# Nanobody Recognition of an Enterobacterial Oxidoreductase

The target is an oxidoreductase from Enterobacteriaceae, possibly a single domain of it.

Target sequence: MIRFAVVGTNWITKQFVDAAHETGKYKLTAIYSRSLEQAQAFAKDYPVEHLFTSLDELAQSPDVDAVYIASPNSLHFPQTRCS

Starting nanobody, numbered sequentially along the chain: QVQLQESGGGLVQAGGSLRLSCAASGSTISNYPVGWYRQAPGKEREFVAGISSDGSTIYADSVKGRFTISRDNAKNTVYLQMNSLKPEDTAVYYCAVSDFGMFFLNGGGSEFYDYWGQGTQVTVSS

In silico complex, binder last:
Amino acid sequence: MIRFAVVGTNWITKQFVDAAHETGKYKLTAIYSRSLEQAQAFAKDYPVEHLFTSLDELAQSPDVDAVYIASPNSLHFPQTRCS
Amino acid sequence: QVQLQESGGGLVQAGGSLRLSCAASGSTISNYPVGWYRQAPGKEREFVAGISSDGSTIYADSVKGRFTISRDNAKNTVYLQMNSLKPEDTAVYYCAVSDFGMFFLNGGGSEFYDYWGQGTQVTVSS
């Protein structure tokens, strides 16, 4: 079971978390957002052990094996999701 | 399928610099995160640096401030600029692409990457 964090709390991030959980191989354990309020709001739908507002603290967390990065512009696979 | 080829390794004196390249062929990697890992003899492979498709970067504590990861999507290539090199940086350096879109921050996840380069040796003399 791979424990992962998300960087960002947008709709694309929600889609990724749902897909990752469907595999049975990944568990969301941390959320990073520049805004604690946004991280807390995301955590209501996706409960986690840790909220971070510092990427350095996220990268050093012993409970995080991997990181998914989403940005406000969301340029990952999101060529189909540009607004 | 993608093939990855690292280059730019070599022998360098402590305090020196090297720039590693990870060139991809067969498929575009611009939409995927790319990571650099290293493995010294007798040690586990460890995360060095990662870069997302949008350019966000994460570094291991041991290299922060000395190494810079970057990407040139037009050349389908990711770079690792290594400054202020130390003997402890001696290792084979590998690049890897995660088609699931995640970086693995420790060696425990490395078996889940689908695409690895063959590695380039970096040797830092004291």

The structures and the binding changes below are all computed predictions; none of them was measured.

## The CDR3 loop against the target's strands

The first mutant carried M102L in CDR3. Following M102L, the binder–target complex showed essentially unchanged predicted binding, so the start remained the best design so far. Met102 had packed against the target's Phe4, Phe16 and Ala66; Leu102 packed against Phe16, Ala66 and Tyr68. One nonpolar side chain had replaced another in a nonpolar pocket, which probably explains the small effect, even though the binder's Asn106 lost its hydrogen bond to Asp65.

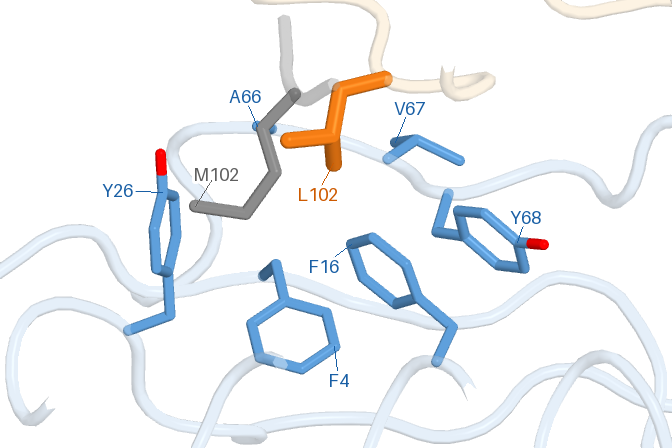
Close-up of M102L near the target's Phe4, Phe16, Tyr26, Ala66, Val67 and Tyr68, with the old side chain gray, the new one orange and target residues blue. Dashes in these pictures mark polar contacts in a single prediction; the text goes by what most predictions agree on, which may be fewer bonds.

The next mutant combined F100G/F103Y/L105R, all in CDR3. Its predicted binding was far worse than that of the best design so far, and it was set aside. Phe100 had packed on the target's Phe16, Phe103 on Ile69, and Leu105 on Asp65 and Val67. The backbones of 103 and 105 had also hydrogen-bonded with Val67 and Asp65. The mutant's modelled pose was too uncertain to read new contacts from. Losing one aromatic ring and adding a charge beside Val67 may both have hurt, but the three substitutions were not separated.

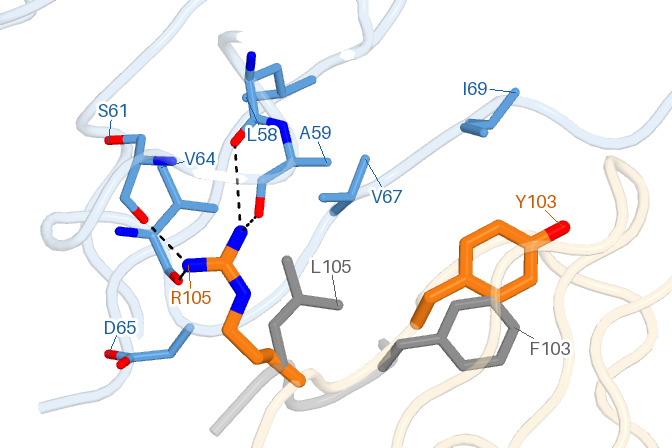
Close-up of L105R and F103Y near the target's Leu58, Ala59, Ser61, Val64, Asp65, Val67 and Ile69.

D54N/D99P/F103D followed, with position 54 in CDR2 and the other two in CDR3. The combination compromised predicted affinity for the target, and the start was kept. Asp54 and Asp99 had made no lasting contact with the target, whereas Phe103 had packed on Ile69. A negative charge is a poor partner for isoleucine, so F103D is a plausible cause, though not an isolated one. The new pose was again unreliable.

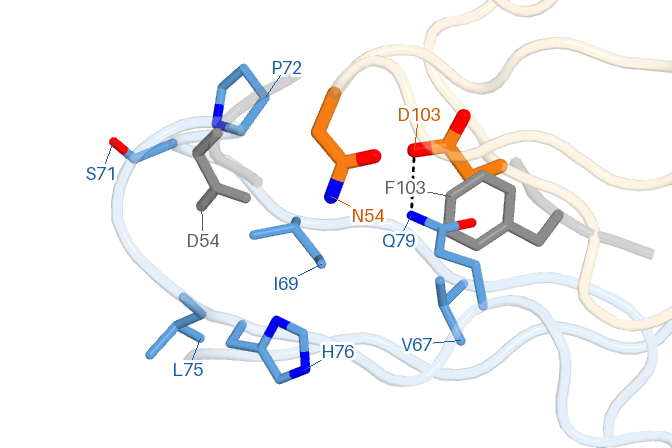
Close-up of F103D and D54N near the target's Val67, Ile69, Ser71, Pro72, Leu75, His76 and Gln79.

Y32W/F104L/L105V changed one CDR1 residue and two in CDR3. Following these substitutions, the complex showed impaired predicted binding, and the start stayed in place. Tyr32 had no settled contact, but Phe104 had packed on the target's Ile2 and Ala66, and Leu105 on Asp65 and Val67. Both CDR3 replacements were nonpolar but smaller, so they may have filled the surface less well. No dependable pose was available to test that, and the substitutions' effects cannot be divided.

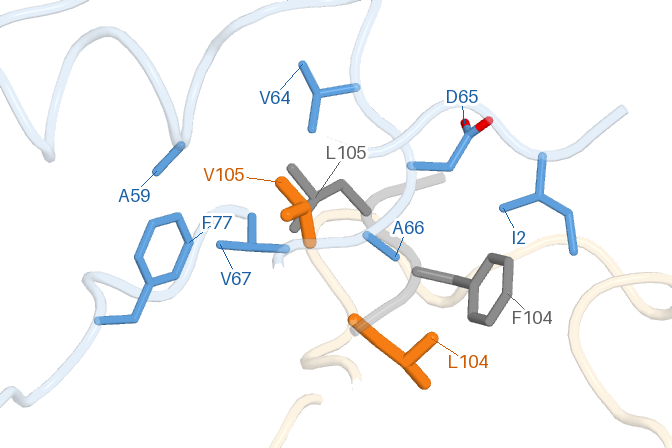
Close-up of L105V and F104L near the target's Ile2, Ala59, Val64, Asp65, Ala66, Val67 and Phe77.

## CDR2 beside Ile69 and Ala59

The next mutant joined D54V in CDR2 to D99Q/M102L in CDR3. Its predicted binding was better than that of the best design so far, and all three substitutions were carried forward. Val54 now packed on the target's Ile69, where Asp54 had made no firm contact. Gln99 only grazed Ser74, and Leu102 packed on Phe16, Tyr26, Ala66 and Tyr68. Some contacts disappeared: Ser52 with Ile69, Ile58 with Val67, and the Lys64–Asp56 salt bridge. Since M102L alone had changed little, the gain probably needed D54V, D99Q or the combination.

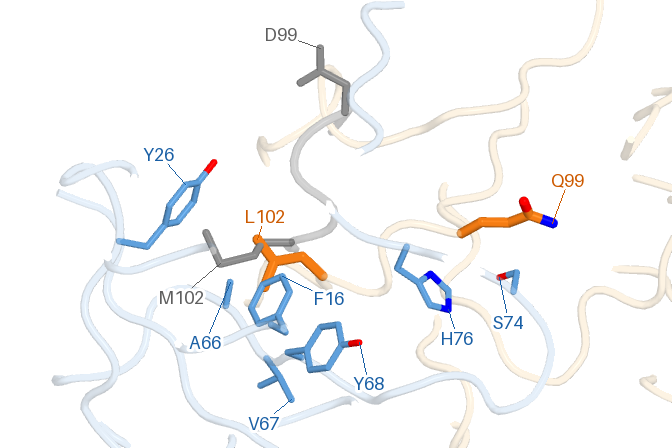
Close-up of M102L and D99Q near the target's Phe16, Tyr26, Ala66, Val67, Tyr68, Ser74 and His76.

S52K was tested next, also in CDR2. The substitution strongly compromised predicted affinity for the target and was not kept. Ser52 had made only slight contact with the target's Ile69. Lysine is longer and positively charged, which probably suits that nonpolar neighbor badly, but the mutant's pose was too uncertain to show where it went.

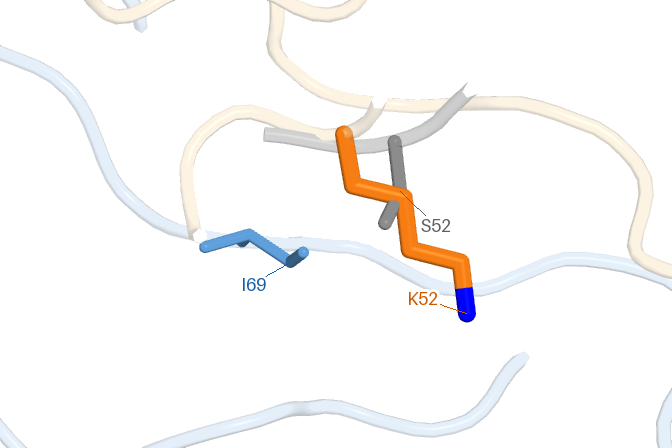
Close-up of S52K near the target's Ile69.

S56I changed a CDR2 serine that had no settled contact with the target. Following S56I, the complex showed far better predicted binding, and the substitution was carried forward. Ile56 packed on the target's Ala59. Elsewhere, the binder's Val54 gained packing on Leu55, and Phe100 gained packing on Arg81. A likely reason is that a nonpolar side chain suited this nonpolar patch better than a small polar one.

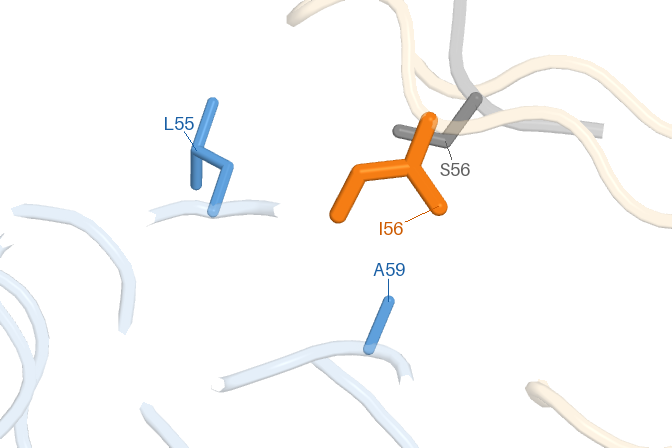
Close-up of S56I near the target's Leu55 and Ala59.

V54D put the starting residue back at position 54. Predicted binding was far worse than that of the best design so far, so Val54 was retained. Val54 had packed on the target's Leu55 and Ile69; Asp54 held on to neither. A charged side chain probably cannot replace valine's nonpolar packing there. This single substitution supports a real role for Val54 in the improved background.

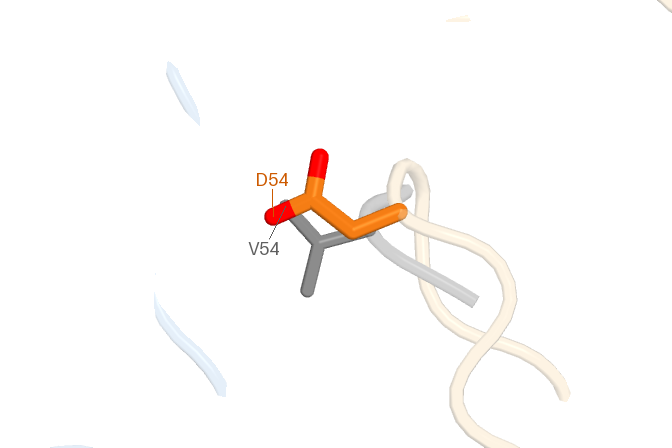
Close-up of V54D, with the old binder laid onto the new pose and no target residue close enough to be drawn.

## The start of CDR3 and the CDR1 edge

Q99G removed a whole side chain at the start of CDR3. It spared predicted affinity for the target, ranking about level, and the best design so far was unchanged. Gln99 had lightly touched the target's Ser71, Asn73 and Ser74; Gly99 touched only Leu75. The binder's Tyr32 picked up packing on Leu75 and a hydrogen bond to its backbone, which may have offset the loss.

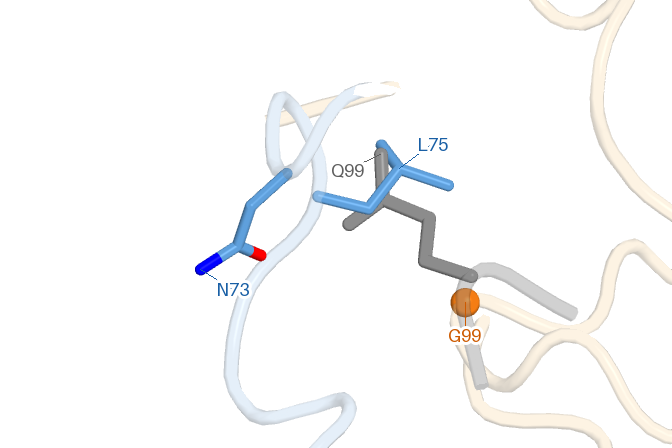
Close-up of Q99G near the target's Asn73 and Leu75.

N31L, in CDR1, came next. Following it, the complex showed roughly unchanged predicted binding, and Asn31 stayed. Asn31 had brushed the target's Ser71, while Leu31 packed on Pro72. The contacts do not explain why this extra nonpolar packing brought no clear gain.

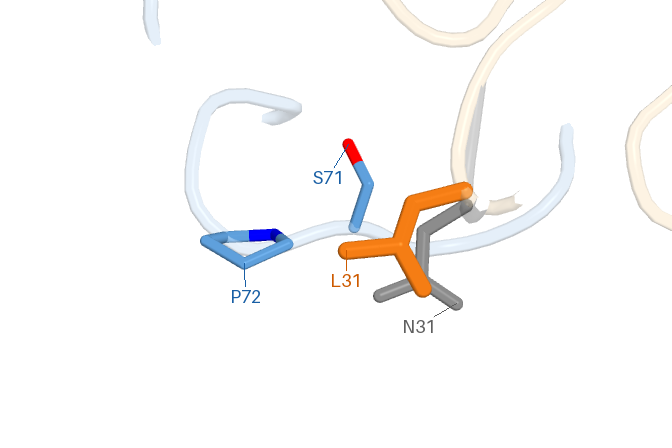
Close-up of N31L near the target's Ser71 and Pro72.

S98N altered a CDR3 residue that did not contact the target. Predicted binding was better than that of the best design so far, and Asn98 was carried forward. Asn98 did not settle against the target either. The binder's Leu102 gained packing on Ala66, but that alone does not readily account for the improvement.

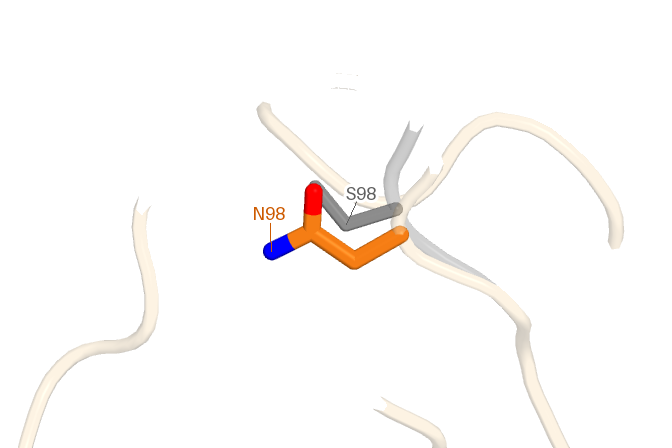
Close-up of S98N, with no target residue close enough to be drawn.

## Along CDR3, from Asn73 to Arg81

Q99Y/L105N/D114Q changed three CDR3 positions. Together they severely compromised predicted affinity for the target and were rejected. Gln99 had hydrogen-bonded to the target's Asn73; Tyr99 instead packed on Leu75 and formed a backbone–backbone hydrogen bond with it. Leu105 had packed on Ala59, Val64, Asp65 and Val67. Asn105 kept the backbone bond with Asp65 but packed only on that residue, while its side chain bonded to the backbone of Val64. Asp114 had formed a salt bridge with Arg81, which uncharged Gln114 could not do; it packed on Leu75. Phe100 also lost Arg81. Losing nonpolar packing and a charge pair is a plausible joint cause.

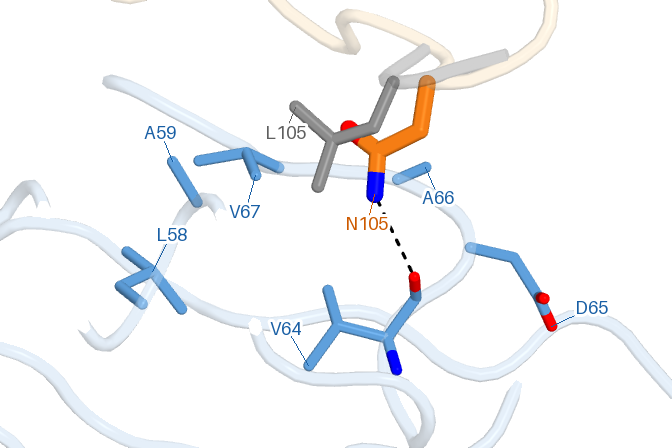
Close-up of L105N near the target's Leu58, Ala59, Val64, Asp65, Ala66 and Val67.

Q99P tested position 99 alone. Following Q99P, the complex showed little change in predicted binding, and Gln99 was kept. The hydrogen bond to the target's Asn73 vanished, and Pro99 merely skimmed Ser74. With Q99G also tolerated, that bond probably contributes little.

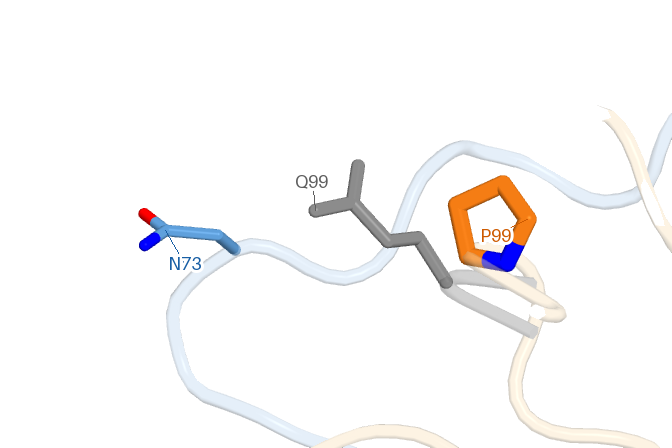
Close-up of Q99P near the target's Asn73.

D114E lengthened an acidic side chain in CDR3. Its predicted binding was about on par with that of the best design so far, and Asp114 remained. Both residues formed a salt bridge with the target's Arg81. The preserved negative charge probably explains the similar outcome.

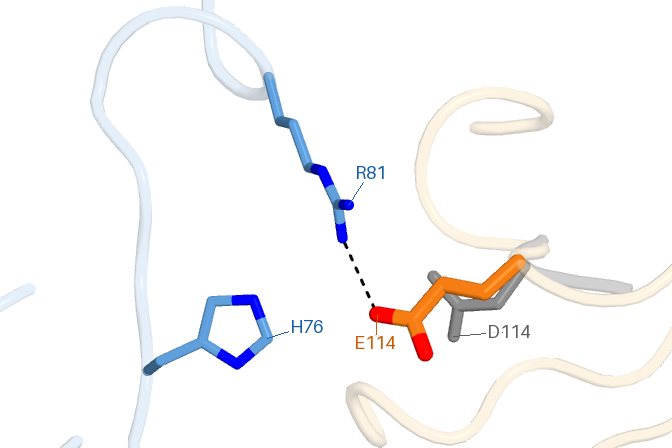
Close-up of D114E near the target's His76 and Arg81.

L102F/L105Y/F112N reshaped CDR3 at three points. The mutant showed heavily compromised predicted affinity for the target and was dropped. Phe102 packed more widely, on Phe4, Phe16, Tyr26, Ala66, Val67 and Tyr68. Tyr105 kept the backbone bond with Asp65 and most of its packing, but Asn112 lost Phe112's packing on Arg81. The pose shifted, and the binder's Val54 and Ile56 came away from Leu55 and Ala59. The added aromatic bulk may have pushed the binder out of place, though no single substitution can be blamed.

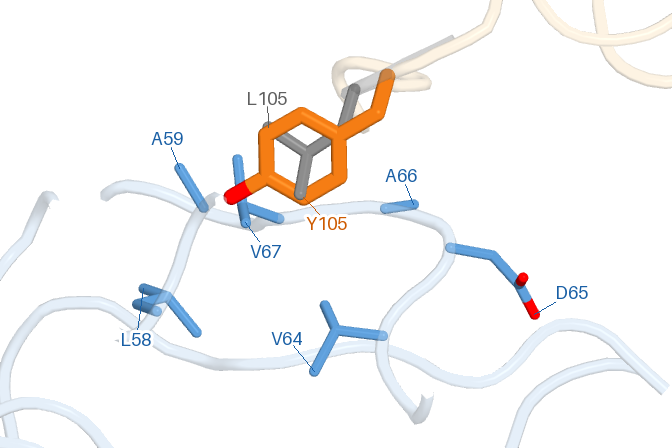
Close-up of L105Y near the target's Leu58, Ala59, Val64, Asp65, Ala66 and Val67.

G101R replaced the smallest residue in CDR3 with a long, charged one. Following G101R, the complex showed far poorer predicted binding, and Gly101 was retained. The backbone of Gly101 had hydrogen-bonded with that of the target's Ile69. Arg101 lost this bond, skimmed Ala59 and sat in a different overall pose. Its size probably did not fit the original arrangement.

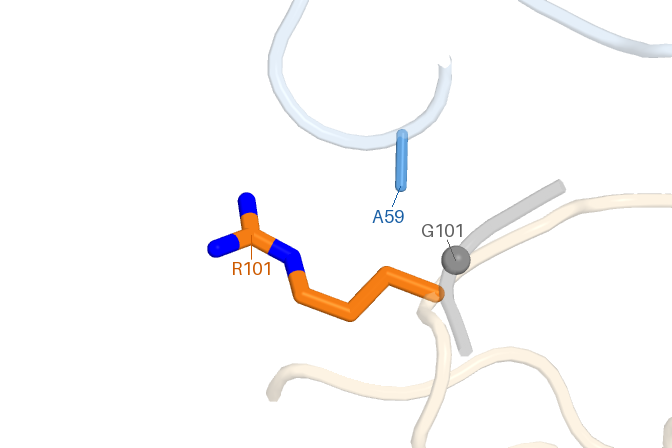
Close-up of G101R near the target's Ala59, with the old binder laid onto the new pose.

## CDR2 and its links to CDR3

I56S restored the starting serine at position 56. Predicted binding was far worse than that of the best design so far, so Ile56 stayed. Ser56 lost the packing on the target's Ala59. Val54 also lost Leu55, Phe100 lost Arg81, and Tyr32 lost Ser71. Serine's small, polar side chain probably could not supply the nonpolar contact that isoleucine had made.

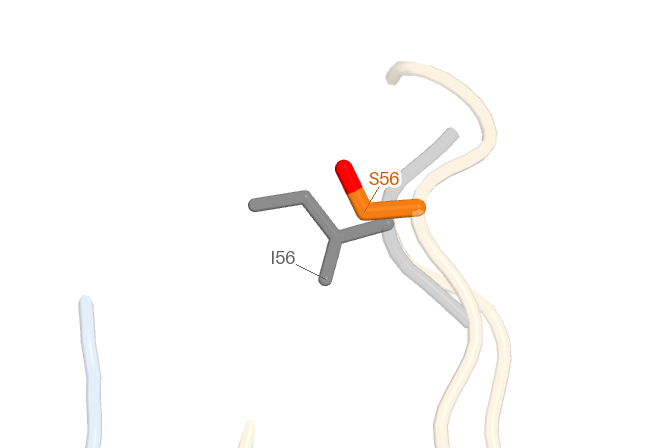
Close-up of I56S, with the old binder laid onto the new pose and no target residue close enough to be drawn.

I56S/I58V/Q99D repeated that substitution with one more in CDR2 and one in CDR3. The set greatly compromised predicted affinity for the target and was not carried forward. Ser56 again lost Ala59, and neither Ile58 nor Val58 had a firm contact. Asp99 exchanged the hydrogen bond to Asn73 for packing on Arg81. The pose shifted, costing Val54's packing on Leu55 and Gly101's backbone bond with Ile69. I56S alone had been similarly damaging, so it may account for much of the loss; the other two effects remain unresolved.

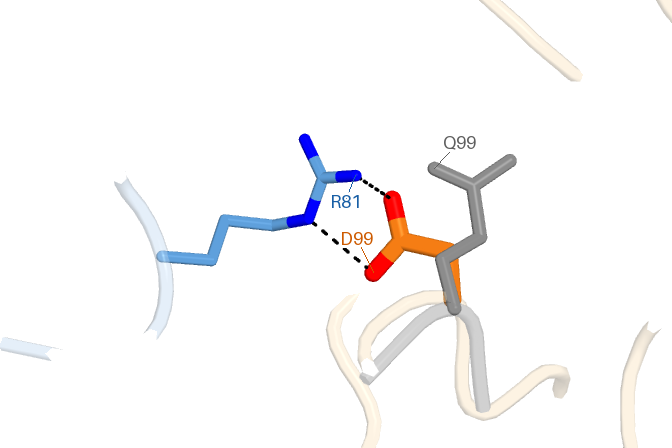
Close-up of Q99D near the target's Arg81, with the old binder laid onto the new pose.

## The final interface

The best design overall was the S98N mutant, which carried D54V/S56I/S98N/D99Q/M102L and was predicted to bind far better than the start.

Final sequence: QVQLQESGGGLVQAGGSLRLSCAASGSTISNYPVGWYRQAPGKEREFVAGISSVGITIYADSVKGRFTISRDNAKNTVYLQMNSLKPEDTAVYYCAVNQFGLFFLNGGGSEFYDYWGQGTQVTVSS

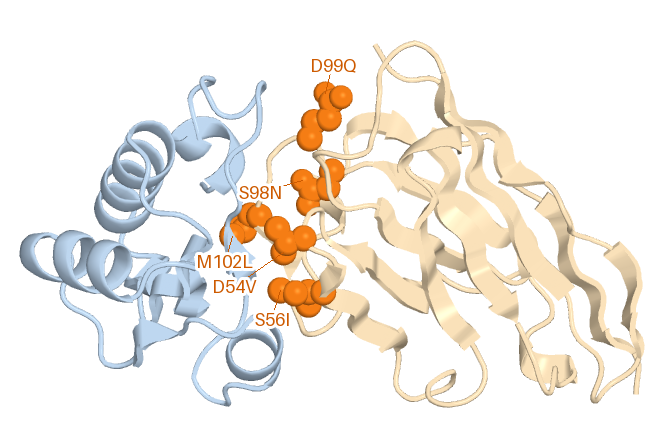
The whole final complex, with the target pale blue, the binder pale orange and the side chains that differ from the start shown as orange spheres.

## What this target wants from a binder

The predictions favor nonpolar CDR2 side chains at positions 54 and 56, facing the target's Leu55, Ala59 and Ile69. Val54 and Ile56 have the clearest support, because reversing either one alone was predicted to be very costly. Lysine at 52 should be avoided.

In CDR3, the modelled interface relies on Phe100, Leu102, Phe104 and Leu105 for nonpolar packing, and on the backbones of 101, 103 and 105 for hydrogen bonds. Position 102 accepted methionine or leucine. Polar, charged or resized replacements at 100, 103, 104 and 105 appeared only in losing combinations, so caution there is sensible but not proven residue by residue. Gly101 should stay small, at least to the extent of avoiding arginine.

An acidic residue at 114 suits the target's Arg81, and aspartate and glutamate served about equally. Position 99 is more forgiving: glutamine, glycine and proline ranked alike. Asn98 is favored for reasons the contacts do not reveal.